# Side-chain swaps in a minibinder for an IrrE-like domain

Exposed aromatic rings favor a nonpolar cover, whereas charged groups need water or a polar partner. This site on an IrrE N-terminal-like domain-containing protein from Vallitalea set both kinds side by side, next to a strand with backbone hydrogen bonds on offer. All structures and binding effects described here were computed rather than measured, and they may be mistaken.

Target sequence, possibly one domain of the protein: MNVPKKPRYEHAKLVGRTFINSLNIKSYPIDPIKIVYLMNWRFEIDNLYGEEGYTFYNTKNKSYCIVIDNAQGIKKQRCKFTIAHEIGHIIMNHYTSYDIGSLTESEYRILDLEADVVAGEILMPYISIRKNLNRSILYLANKFDVSYSAMETRLKFLNVYNLCNENNLATTTK

Starting 69-residue binder: MELIEVFREPDGSFRIEIHADPDDDSDDVLEAMRAALRKLAPEASEAELREVFRQIRRALNSLGFNFFR

Co-folded model of the target and the binder:
Amino acid sequence: MNVPKKPRYEHAKLVGRTFINSLNIKSYPIDPIKIVYLMNWRFEIDNLYGEEGYTFYNTKNKSYCIVIDNAQGIKKQRCKFTIAHEIGHIIMNHYTSYDIGSLTESEYRILDLEADVVAGEILMPYISIRKNLNRSILYLANKFDVSYSAMETRLKFLNVYNLCNENNLATTTK
Amino acid sequence: MELIEVFREPDGSFRIEIHADPDDDSDDVLEAMRAALRKLAPEASEAELREVFRQIRRALNSLGFNFFR
Repeated sequence: MNVPKKPRYEHAKLVGRTFINSLNIKSYPIDPIKIVYLMNWRFEIDNLYGEEGYTFYNTKNKSYCIVIDNAQGIKKQRCKFTIAHEIGHIIMNHYTSYDIGSLTESEYRILDLEADVVAGEILMPYISIRKNLNRSILYLANKFDVSYSAMETRLKFLNVYNLCNENNLATTTK
Repeated sequence: MELIEVFREPDGSFRIEIHADPDDDSDDVLEAMRAALRKLAPEASEAELREVFRQIRRALNSLGFNFFR
């Protein structure tokens, strides 16, 4: 099967949204490590020599193992994005759809962009954003425990950035 | 014979030998990769270990093991 010529942003959005909604998580911020355990996947910390993380698929027992570099703080915002990104590759079926060993650099990039969209859907769920459009960007970033920049990128992707940015301006009094 | 071996060449480069095949237990292959890197670590920089780690993963993927990244 051929990697798409460009990222399937709408498909990634739908897959990620359907996935996080199906878990029925009621508490924020989202802990992606708990998601890994809910899916009966493995989570390990190991020395990755400065790599952020990777995912390993064990074909014998048909199970995924997400591995994070031991220099990462597992509670840090960046580490949570890395874990959610790896979940994104799994639920987008990147491991089962493509011959990973034969991918070009641009094909890896396309699949990484898809996984990033899924990570956003997991950590900053649309259903919660939609209920809080009257709140500032900073409020949302704190609610989801993500960086301000990550929240901005998410809101721009959803075409609601201007609405939330107006709330920032309304809350900053002169 | 180890499933994965790494040798430092006289010119300072690394040669990687993969003796694993797709029927090997994936956990045994992963441990063999870790062991090869541990043997190299006393005489390699972190940057060299990172590059060898990437090269081993790429070689395993070309044999049908499923490491993404």

The binder met the target through two helices and a C-terminal loop. Each trial was compared with the parent sequence, meaning the best design up to that point.

## The helices facing target Y49 and E51

Trial 1 swapped E to W at position 46, where the binder's second helix rested on target Y49. Predicted affinity was about the same. Tryptophan also lay against Y49, so its larger surface apparently added little.

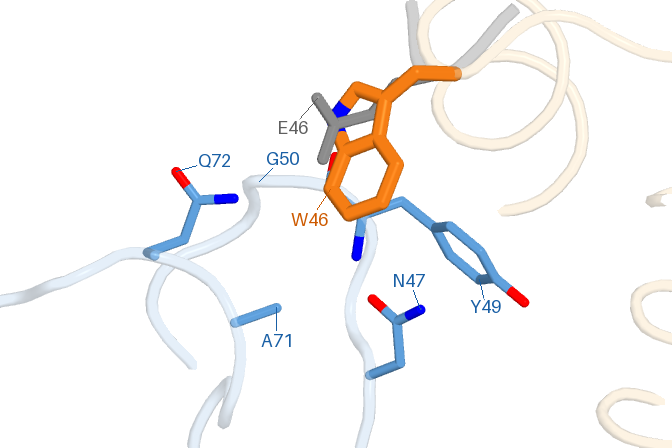
E to W at position 46, with the old side chain gray, the new one orange and target residues, including Y49 and G50, blue. Only one of the repeated predictions is pictured each time, with dashes for its possible hydrogen bonds; the text follows the consensus of the predictions, so the two can differ.

Trial 2 changed R to Y at position 54, whose arginine formed a salt bridge with target E51. The swap was predicted to be harmless. Tyrosine found no lasting contact, suggesting that this bridge was dispensable.

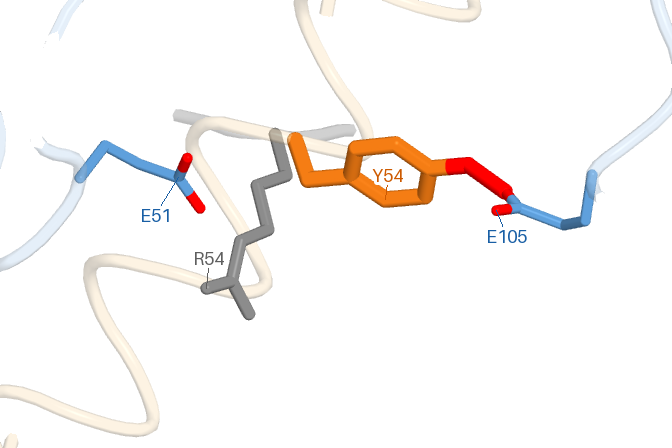
R to Y at position 54, with target E51 and E105.

Trial 3 combined R to F at position 34 with F to Y at position 53. Binder R34, in the first helix, paired with target E44 and D46, while binder F53 touched target L48, Y49, E51 and Y54. The design was far less likely to bind, by the model. It could not be placed reliably on the target. Lost salt bridges or a poorly accommodated hydroxyl could have been responsible, but the two were not separated.

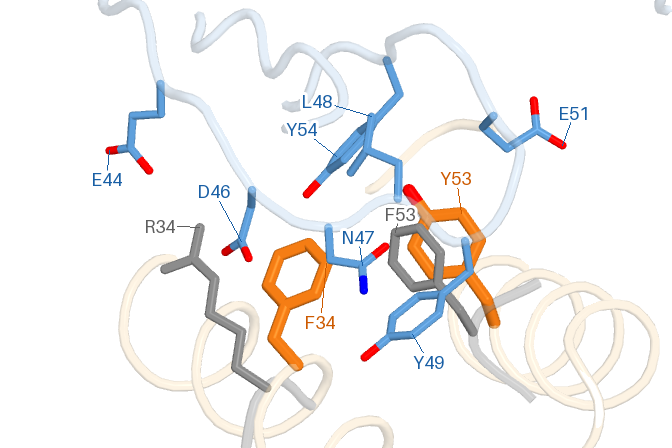
R to F at position 34 and F to Y at position 53, with target E44, D46, Y49 and Y54.

Trial 4 swapped L to R at position 37 and E to G at position 46, both in contact with target Y49. Predicted affinity hardly moved. Arginine lay against target L48 and Y49, and glycine only grazed Y49. New packing by binder L30, M33 and A41 may have offset contacts lost by binder R50 and F53.

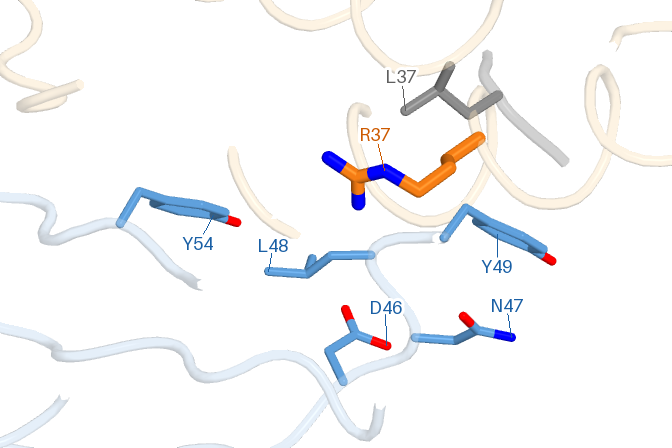
L to R at position 37, with target L48, Y49 and Y54.

In trial 5, the swap was R to N at position 50. The arginine touched target Y49 and E51 and hydrogen-bonded to the Y49 backbone. By the model, binding was about as likely as before. Asparagine kept the backbone bond and added one to E51, so a positive charge seemed unnecessary.

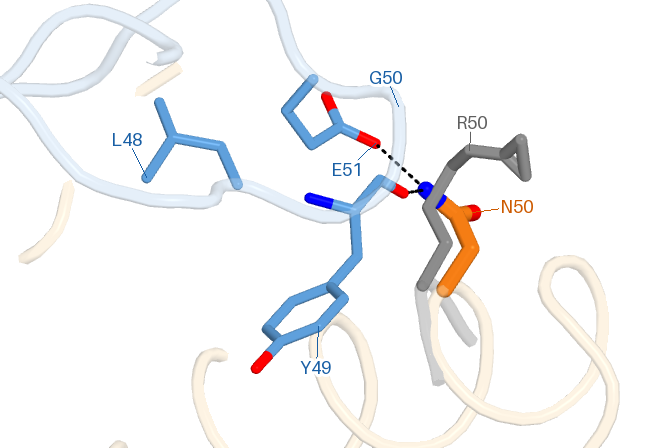
R to N at position 50, with target Y49, G50 and E51.

Trial 6 changed E to P at position 46, replacing the glutamate against target Y49. This was predicted to be neutral. Proline made no persistent contact, while binder L30 reached target Y54, implying that little depended on the side chain at position 46.

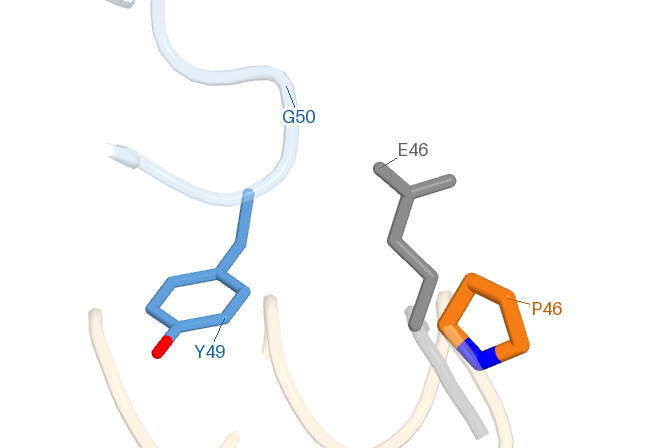
E to P at position 46, with target Y49 and G50.

Trial 7 swapped R to H at position 50, where arginine engaged target Y49 and E51. Predicted affinity stayed level. Histidine touched both and hydrogen-bonded to E51, but gave up the Y49 backbone bond. Binder R54 also lost its salt bridge, again at no evident cost.

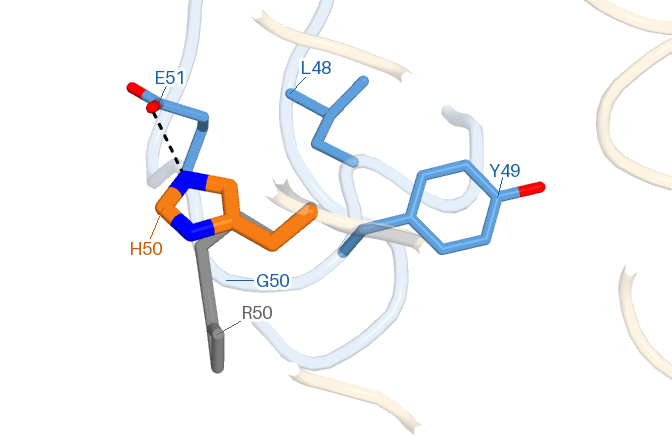
R to H at position 50, with target Y49 and E51.

Trial 8 replaced that same partner of target Y49 and E51, using R to K at position 50. The model found no appreciable difference in the likelihood of binding. Lysine lay along target G50 and E51 without the backbone bond, which therefore looked optional. The starting design remained the parent sequence.

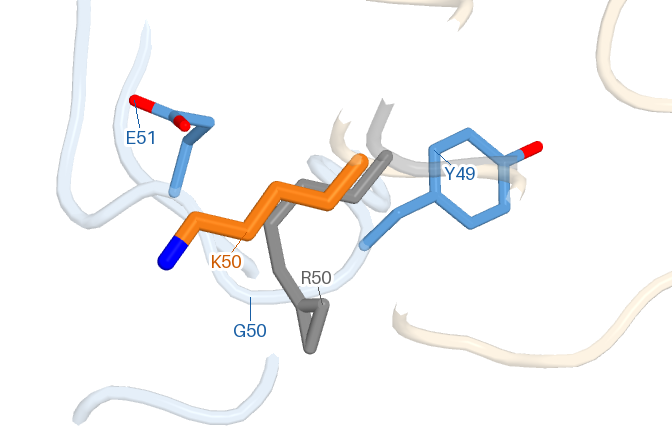
R to K at position 50, with target Y49, G50 and E51.

## The second helix and the adjoining loop

Trial 9 paired R to H at position 57 with F to N at position 68. Binder R57 formed a salt bridge with target E51. Binder F68 made backbone hydrogen bonds to target T55 and Y95 and sat among target H89, Y95, I100, Y108 and L111. Predicted affinity was lower, and no dependable bound arrangement emerged. A small polar amide plausibly suited this largely nonpolar patch poorly, although neither swap was tested alone.

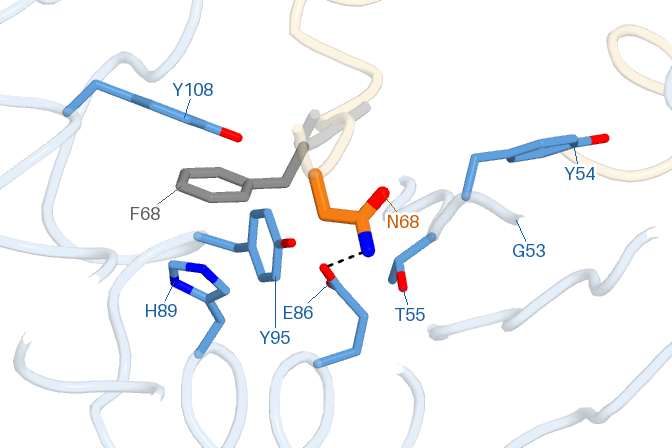
F to N at position 68, with target T55, H89, Y95 and Y108.

Trial 10 swapped R to M at position 50 and N to Y at position 61. The arginine contacted target Y49 and E51, while the asparagine only brushed target D99, I100, G101 and Y108. Together the swaps were predicted to be harmful, and the binder's placement became uncertain. Because position 50 had tolerated other residues, crowding by the tyrosine was a reasonable guess, but methionine could not be excluded.

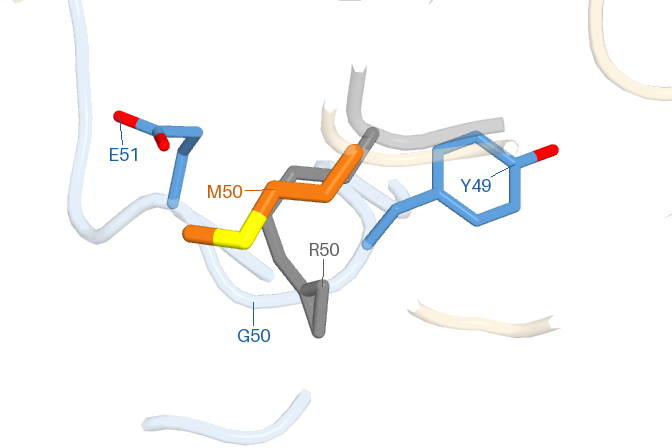
R to M at position 50, with target Y49, G50 and E51.

Trial 11 changed R to Y at position 57, a salt-bridge partner of target E51. Predicted affinity was essentially unchanged. Tyrosine held no stable contact, though binder D25 gained a hydrogen bond to target N58 and binder L30 met target Y54, perhaps compensating.

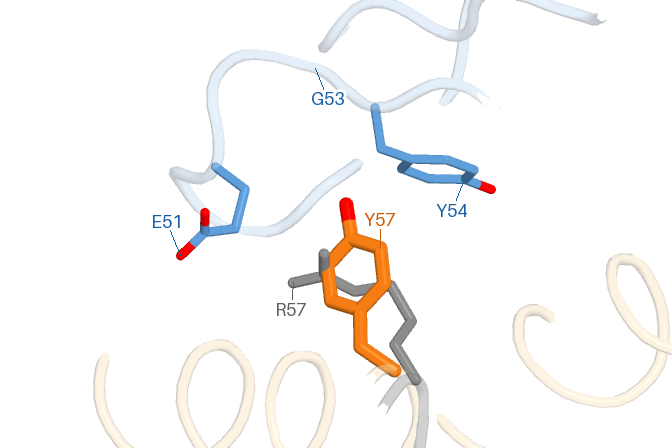
R to Y at position 57, with target E51, G53 and Y54.

Trial 12 combined L to M at position 37, which touched target Y49, with F to V at position 68, in the patch around target Y95. The pair was predicted to be harmless. Methionine still met Y49, and valine kept the backbone bond to target T55 and packing with target H89, Y95 and I100. A smaller nonpolar residue thus seemed sufficient, but neither swap was carried forward.

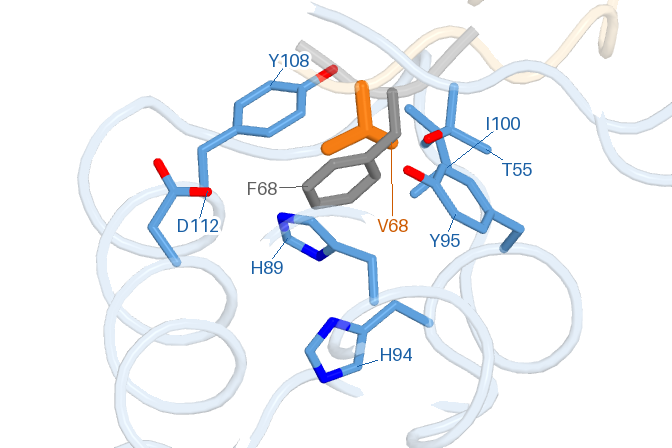
F to V at position 68, with target T55, H89, Y95 and I100.

## Along the target strand from Y54 to N58

Trial 13 swapped F to H at position 53, whose phenyl ring touched target L48, Y49, E51 and Y54. Predicted affinity was far higher, and this design became the parent sequence. Histidine packed only against Y54. Binder R57 also reached that ring, while binder D25 and D27 gained contacts with target N58 and F56, respectively. A smaller, more polar ring may have suited the partly acidic surroundings and let the helices settle against the strand.

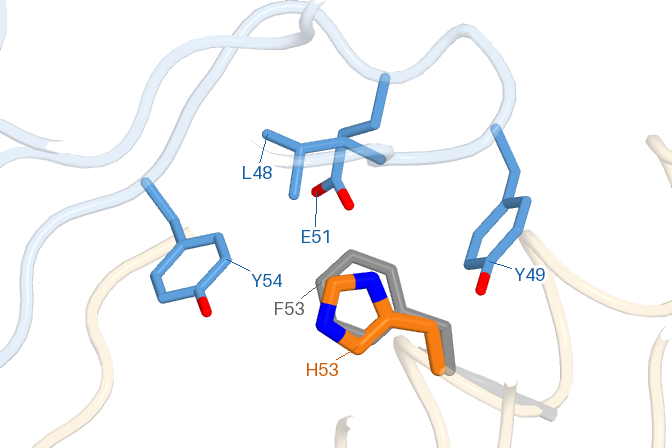
F to H at position 53, with target L48, Y49, E51 and Y54.

Trial 14 changed S to V at position 26 and R to H at position 69. The serine touched target F56 and N58. The arginine lay against target Y54, formed a salt bridge with target E86, and hydrogen-bonded to target H85 and the G53 backbone. The design was more likely to bind, by the model, and both swaps were kept. Valine retained the serine's partners, while histidine touched Y54 and hydrogen-bonded to E86. Valine may have covered F56 better, but the gain could not be assigned to either swap.

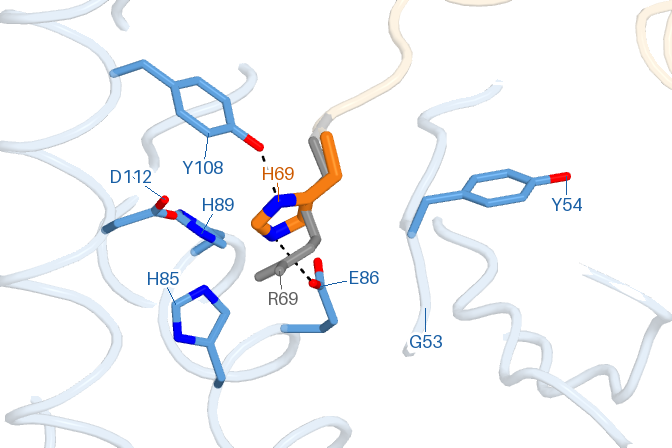
R to H at position 69, with target Y54, H85, E86 and Y108.

Trial 15 swapped F to V at position 67, a loop residue lying on target Y54 and F56. The swap was predicted to be helpful and entered the parent sequence. Valine touched the same rings, and binder D25 gained contacts with target N58 and K60, although binder F68 lost target H89 and Y108. Valine's preference for an extended backbone may have favored pairing with the strand.

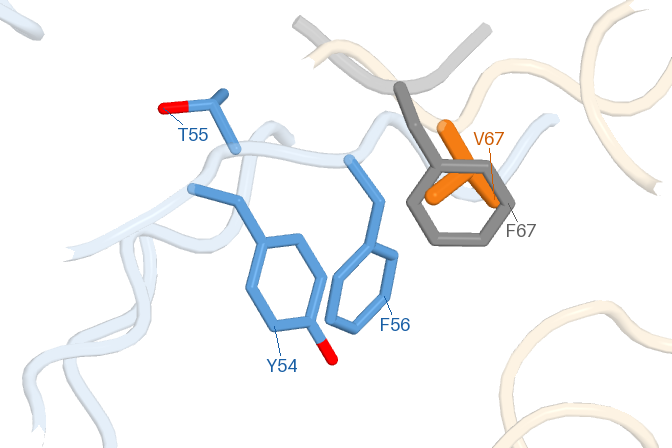
F to V at position 67, with target Y54, T55 and F56.

Trial 16 changed N to R at position 66, where asparagine rested against target Y57 and paired with its backbone. Predicted affinity was far lower, and the swap was dropped. Arginine kept those interactions and also reached target Y95 and I100. Elsewhere some contacts formed, but binder D25 lost target N58 and K60, and binder D27 lost target F56. The long side chain may have shifted the binder, though the contacts did not clearly explain so large a loss.

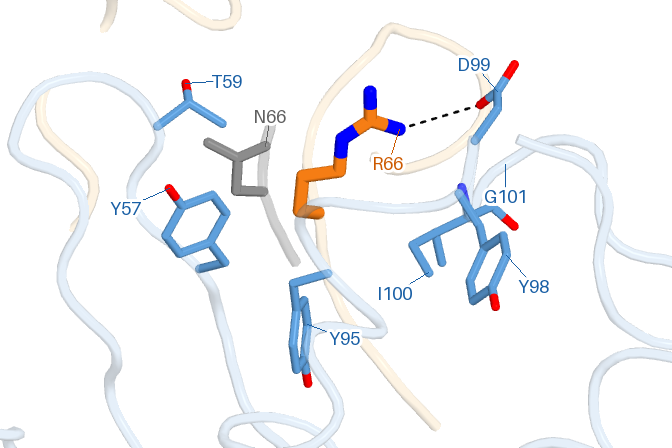
N to R at position 66, with target Y57, Y95 and I100.

## The whole interface

The best design came from trial 15 and carried V26, H53, V67 and H69. Its predicted affinity was far higher than that of the starting binder, and its interface was modelled with confidence.

Final sequence: MELIEVFREPDGSFRIEIHADPDDDVDDVLEAMRAALRKLAPEASEAELREVHRQIRRALNSLGFNVFH

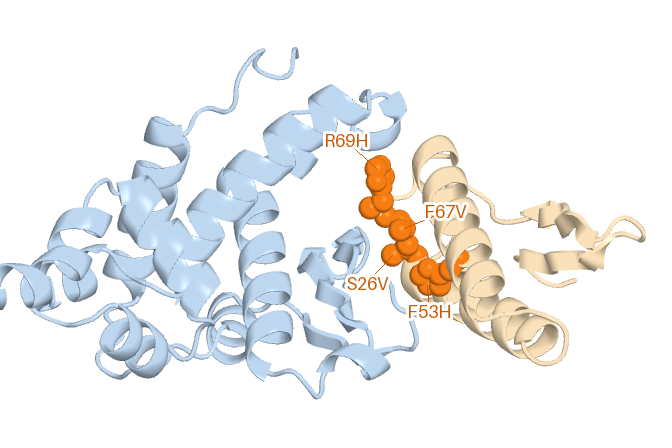
The final complex, with the target pale blue, the binder pale orange and side chains that differ from the start as orange spheres.

The predictions favored compact side chains against target Y54 and F56: histidine at binder position 53 above all, and valine at 67. Binder V26 and H69 were favored as a pair, with H69 ending up against target Y108. The backbones of binder N66 and F68 paired with target Y57 and T55, while binder D27 and R34 formed salt bridges with target R42 and D46. Binder positions 37, 46, 50, 54 and 57, around target Y49 and E51, accepted varied chemistry without predicted gain.

The clearest swap to avoid was N to R at position 66. On the weaker evidence of paired swaps, the predictions also favored keeping arginine at binder position 34 and a nonpolar residue at 68, and avoiding tyrosine at 53 and 61.